Redesigning a minibinder against a Chloroflexota beta-1,4-galactosyltransferase

The starting design was a 64-residue, three-helix minibinder modelled against a beta-1,4-galactosyltransferase from Chloroflexota. Every structure and every effect on binding described here came from computation rather than experiment.

Target sequence: MIFVTVGGMRGFERLVCQMDLIAGELEEQVVMQIGSTDYEPRNCDYSRFIPRDDMKKLYADARVVVCHAGTGSILAALEHNKPLVLVPRLRKHGEVFDDHQLEIAREMESRGITVVYDISNLQSAVENVDIGPVEIKGETTLVHMLKEYLDQLEK

Starting binder: HDFYRRLRSLISRLALAYYLENQSDDADEIADVIALLDDDEEYISEESVEEAARLFIRIIERRQ

Folding the sequences together gives this model.
Amino acid sequence: MIFVTVGGMRGFERLVCQMDLIAGELEEQVVMQIGSTDYEPRNCDYSRFIPRDDMKKLYADARVVVCHAGTGSILAALEHNKPLVLVPRLRKHGEVFDDHQLEIAREMESRGITVVYDISNLQSAVENVDIGPVEIKGETTLVHMLKEYLDQLEK
Amino acid sequence: HDFYRRLRSLISRLALAYYLENQSDDADEIADVIALLDDDEEYISEESVEEAARLFIRIIERRQ
């Protein structure tokens, strides 16, 4: 089963529409949590909002998790050890006010997580994704940057 | 003001990267850091971002 989640508050038309098309072409079951997305899927089961305990079951049953690049959604998928495909909301598509999700997605991609920027690549990503080895890059520079930011607050 | 936006982005990226490298040992505490950052809000709570940063630093320093 492919589990798709877009987070709790915002819609994500680009992701939901494309995954609905893919659900019509695949024999594998697709289940989507679509939040405030106006488009209603025609080829798969969906819910707008899913209780926490039901979300855990969907993560546990999934072969692949497809989600927006929200920090909480990413952590939940990682905690269940599932193959993950990230689709960041992008400011250039009018989906967010800044590129916070893009920055998170690029960080995860540099560590071996599959990220889809062009939605036309989503089907291939979902069909080919696996839990690969995570690349460990060392965090010394980023931790030093964080401490420098905190020091600025003291001044 | 870009300062708190950049700090939030940095903490978010660091918390996820740390979880990937160390897996599960600090999962609950990393979840607490991420909860303070709340990705769905348009505005940034400066106090929540500062608390998340300090909590994350304590996690890192305890492991060293």

Helix 1 supplied most of the interface. Its F3, L7, L10 and L14 lay along the target helix spanning L142 to L153, while L16, Y19 and L20 covered a patch around target L75, L78 and M108. R13 and E21 formed salt bridges with target E107 and R111, respectively. Helix 2 and the following loop met target T71, and helix 3 rested against target L146 and L150. Below, residues belong to the binder unless marked as the target's.

1. With I34R/A53P in place, the binder was predicted to fall far short of the starting design. I34 had touched target T71 and L75, and A53 target L150, but the mutant could not be placed reliably. A charge beside leucine, a proline disrupting helix 3, or both may have been responsible.

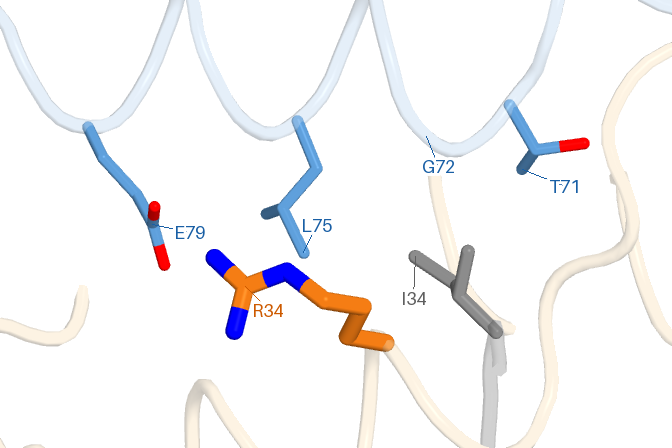
I34R laid onto the earlier pose, with the old side chain gray, the new one orange, and target T71, G72, L75 and E79 blue. These views use one predicted model apiece and draw its polar contacts as dashes; the text follows the consensus of the predictions, so the two can differ.

2. Once L7Q/L16F/E21V was introduced, predicted binding became weaker. Q7 still met target Y149, and F16 added target L78 to the leucine's contacts. V21 stayed against target I136 but could not form the salt bridge to target R111, one plausible cost among simultaneous changes.

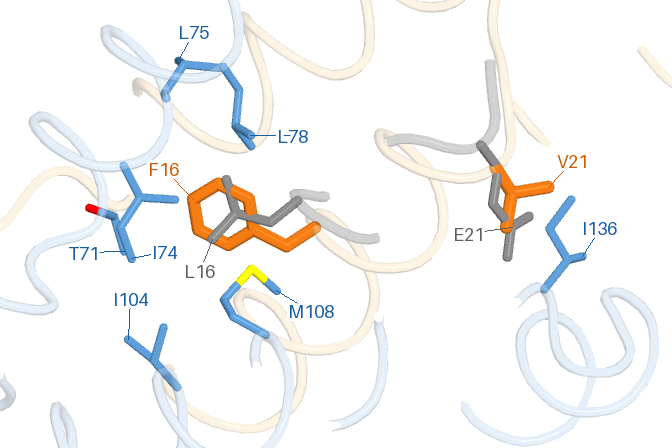
L16F and E21V with target T71, L75, L78, M108 and I136.

3. The F3L/E61Q mutant was compared with the running best, and its computed binding was worse. The smaller L3 kept target Y149 and L153 but lost target Q152, while neutral Q61 gave up the salt bridge to target K147. E21 also lost its pairing with target R111.

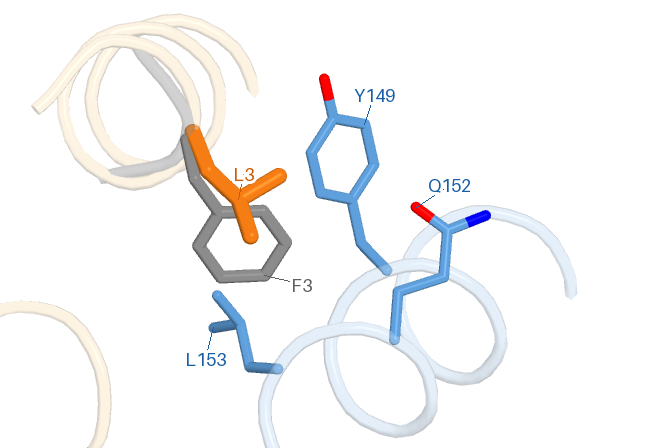
F3L beside target Y149, Q152 and L153.

4. In predicted binding, D40E/R54E/I57M was an improvement, and it became the running best. D40 had only grazed the target, whereas E40, one methylene longer, hydrogen-bonded to target H68 and the backbone of target G8. M57 kept target L146 and exchanged target K147 for L150. These changes apparently outweighed the salt bridges lost from positions 54 and 61.

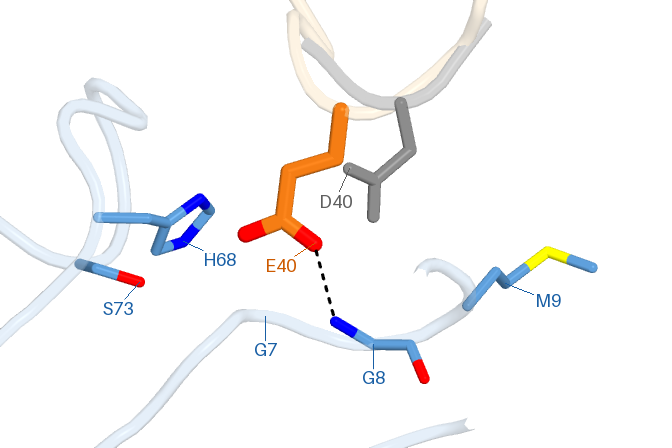
D40E near target G8, M9 and H68.

5. With R6F/L16I/I34P in place, the binder was predicted to underperform the running best by a wide margin. The original residues had touched target Y149 and the patch around target L75, and no dependable binding mode emerged without them. Proline within helix 2 was a likely culprit, though beta-branched I16 may also have fitted poorly.

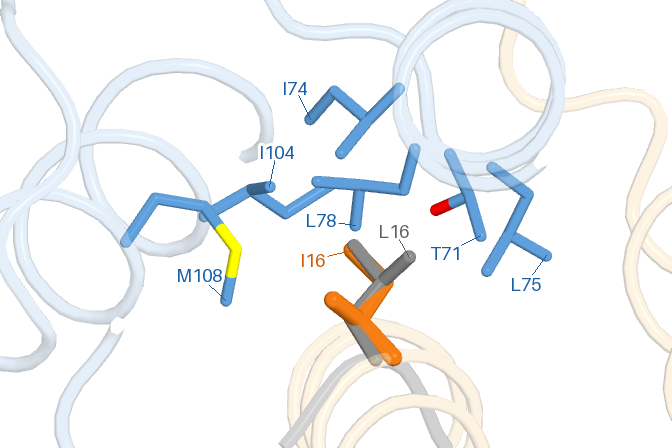
L16I among target T71, I74, L75 and M108.

6. Once D39P/F56L was introduced, modelled binding became neither tighter nor weaker, and the mutant was set aside. P39 lost the aspartate's hydrogen bonds to target T71 and H100, and L56 only brushed target L146. Gains elsewhere, including a salt bridge from R13 to target E107, may have compensated.

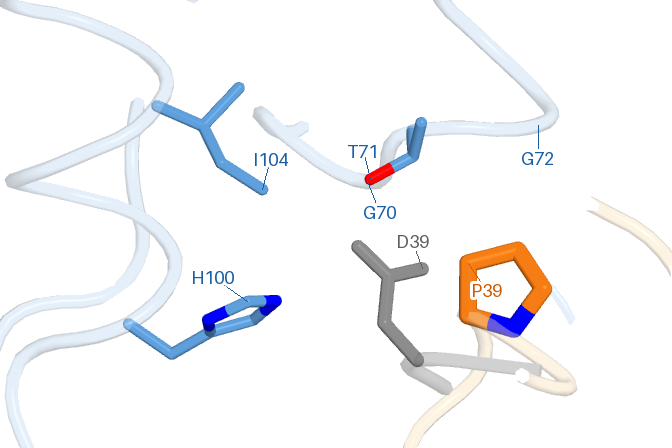
D39P near target T71, G72 and H100.

7. Set against the running best, the L7Y/S12G/E40D mutant was predicted to bind less well. Y7 kept target Y149, but G12 lost target I104, and the shortened D40 held target G8 without reaching target H68. This was consistent with length mattering at position 40, although glycine may also have loosened helix 1.

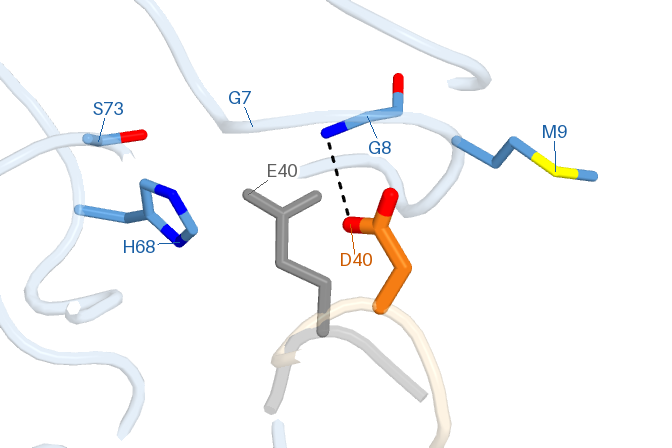
E40D near target G8, M9 and H68.

8. In computed binding, L7H/E21T/F56E was a large step backward. The resulting complex was too uncertain to interpret. Threonine could not reproduce E21's salt bridge to target R111, and glutamate put a charge where F56 had covered target L146, so either could have contributed, as could replacing L7 beside target Y149.

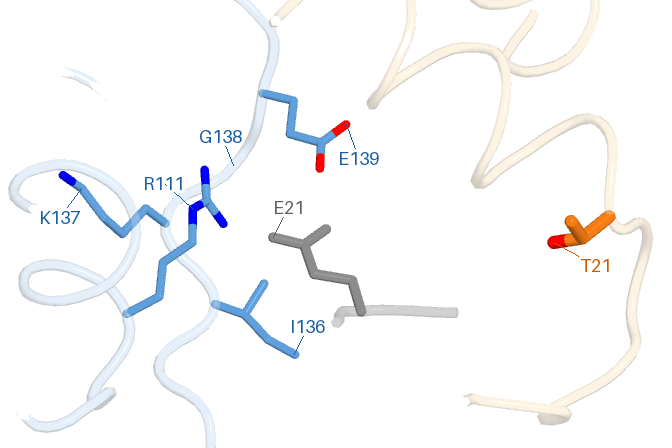
E21T laid onto the earlier pose, near target R111, I136 and E139.

9. With Y18F/I34F/F56L in place, the binder was predicted to outbind the running best, and all three mutations were carried forward. Their partners hardly changed: F18 skimmed target E139, F34 met target T71 and L75, and L56 met target L146. The larger ring at 34 may have covered its patch better, and R13 regained its salt bridge to target E107, but no single cause was isolated.

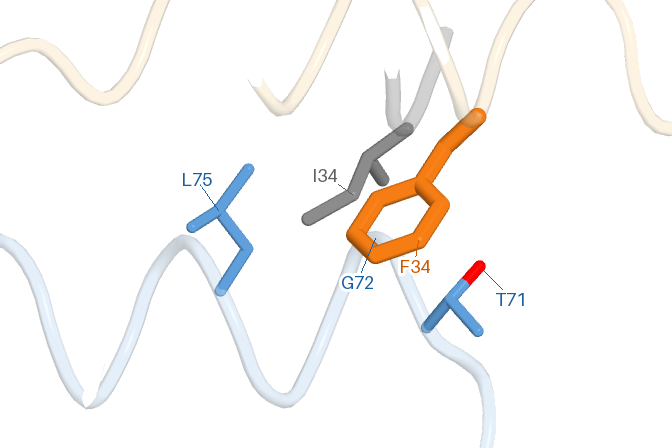
I34F beside target T71, G72 and L75.

10. Once L10I/R13H/E21K was introduced, the design became a far weaker binder in the prediction, with no trustworthy placement. L10 had nestled among target L142, M145, L146 and Y149, where different branching might fit badly. H13 probably sacrificed the salt bridge to target E107, and K21 would bring like charge toward target R111.

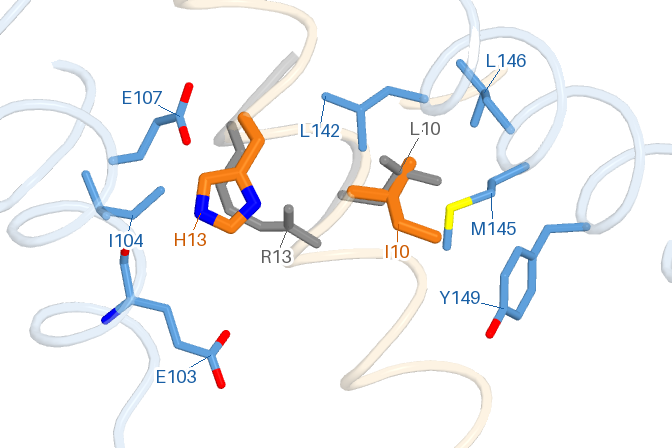
R13H and L10I with target E103, E107, L142, L146 and Y149.

11. The R8H/L16N/L20H mutant was weighed against the running best, and its modelled binding was far worse. Its position on the target was uncertain. R8 had touched target H100, while the leucines had covered nonpolar residues including target I74, L75, L78 and V134, a surface presumably ill suited to polar replacements.

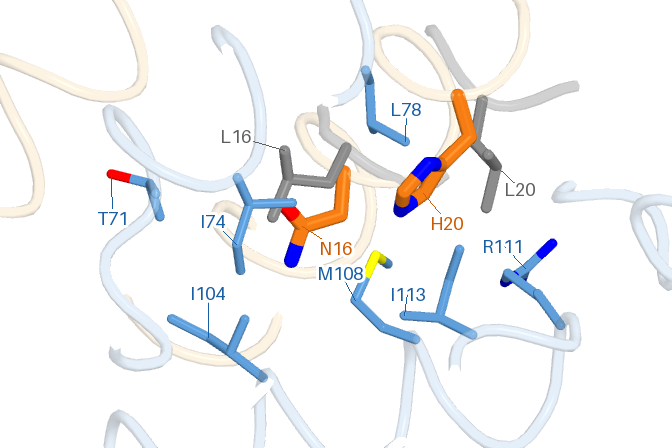
L20H and L16N laid onto the earlier pose, near target I74, L78, M108 and I113.

12. For predicted binding, R8K/I60F was a step backward. K8 still met target H100, and F60 still met target V143, so the direct contacts did not explain the result. Elsewhere, L56 slipped off target L146, and E21 lost its hydrogen bond to the backbone of target K137.

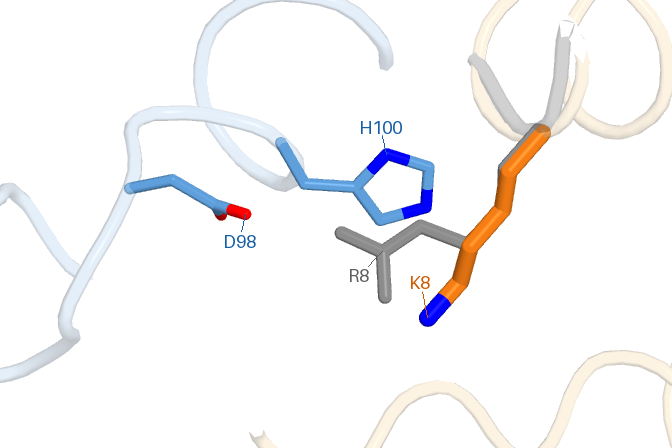
R8K beside target D98 and H100.

13. With D32E/R62K in place, the binder was expected to match the running best, which was retained. Neither position made lasting contact with the target before or after, and both mutations preserved charge, which probably explained the lack of effect.

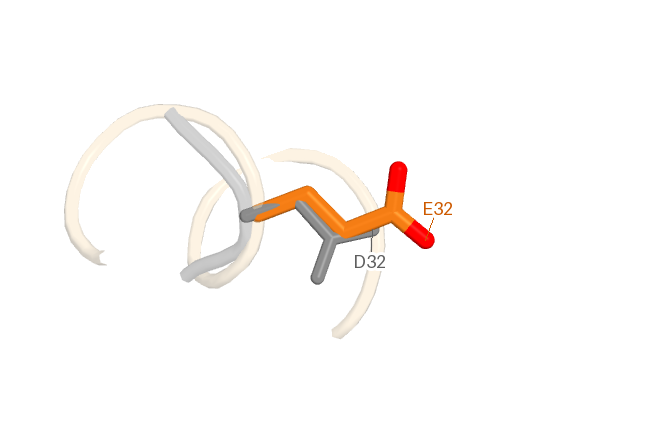
D32E, with no target residue close enough to be drawn.

14. Once S9H/L10F/E41Q was introduced, computed binding became much weaker. H9 traded a hydrogen bond with target E103 for one with target D98, and R5 lost its salt bridge to target E103. F10 kept target M145 and Y149 but lost target L142 and L146, suggesting that the ring fitted less well than leucine. Position 41 remained peripheral.

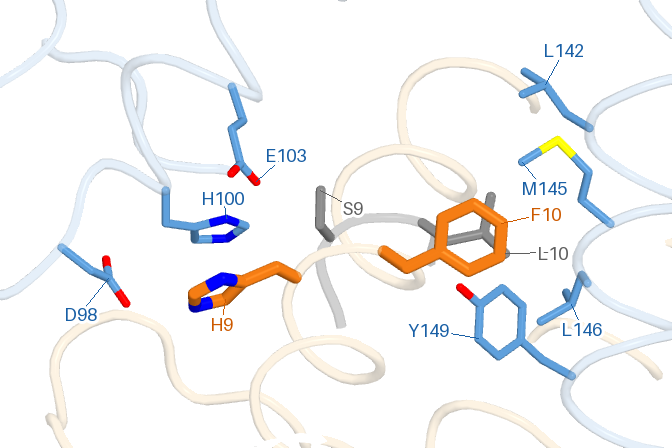
L10F and S9H with target D98, E103, L142, L146 and Y149.

15. The R5L/L7F/L14V mutant was assessed against the running best, and its predicted binding was worse. F7 spread onto target L146, L150 and L153, but L5 forfeited the salt bridge to target E103, and the shorter V14 lost target E139 and V143. The added aromatic contact apparently could not offset the losses.

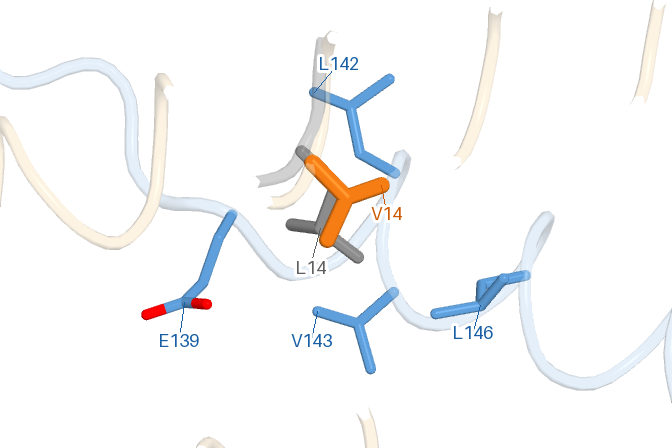
L14V near target E139, L142, V143 and L146.

16. In terms of modelled binding, L20M/D25V was an improvement over the running best, and both mutations were kept. M20 retained target L78, R111, I113 and V134 and added target M108. Position 25 had no persistent target contact in either form, so the longer, flexible methionine was the likelier cause, though it was not tested alone.

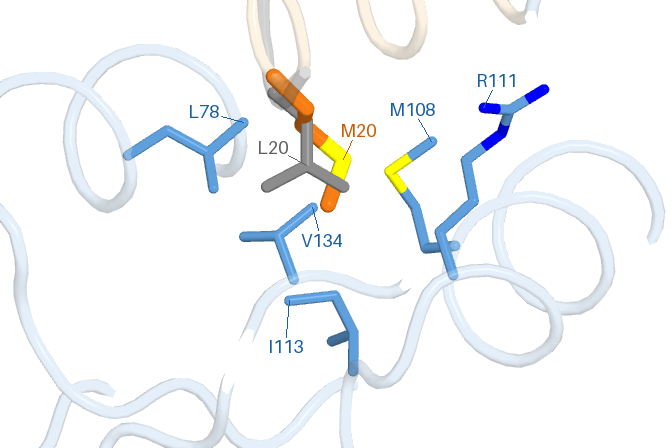
L20M among target L78, M108, R111, I113 and V134.

This last mutant was the best design overall. It carried Y18F/L20M/D25V/I34F/D40E/R54E/F56L/I57M and was predicted to bind far better than the starting design.

Final binder: HDFYRRLRSLISRLALAFYMENQSVDADEIADVFALLDDEEEYISEESVEEAAELLMRIIERRQ

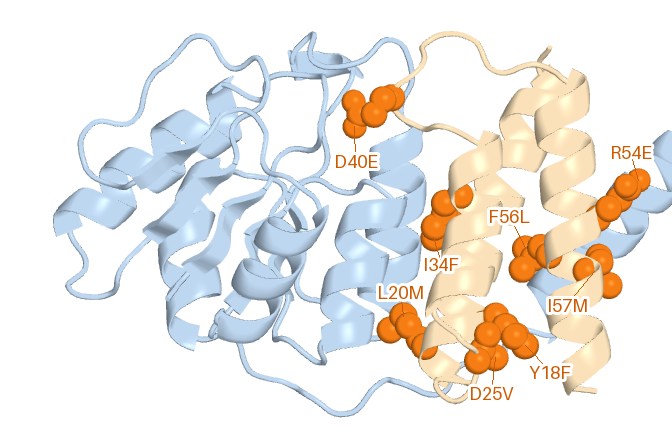
The final complex, with the target pale blue, the binder pale orange and the side chains that differ from the start as orange spheres.

For this target, the predictions favored a hydrophobic face on helix 1 spanning two surfaces. F3 and leucines at 7, 10 and 14 followed the target helix from L142 to L153, while L16, Y19 and M20, supported by F34, covered the patch around target L75, L78 and M108. Nonpolar L56, M57 and I60 added cover around target V143 and L146. Polar contacts framed these surfaces: S9 with target E103, positive R13 with target E107, and negative E21 with target R111. The favored designs also had glutamate at 40, which in the final model hydrogen-bonded to the backbone of target M9.

The predictions disfavored mutants that put proline inside a helix, placed polar or charged residues on the hydrophobic patches, replaced the leucines at 7, 10, 14 or 16, or removed the charges of R13 and E21. Conservative changes away from the interface made little difference. Because every mutant combined mutations, these preferences for individual positions remained inferences.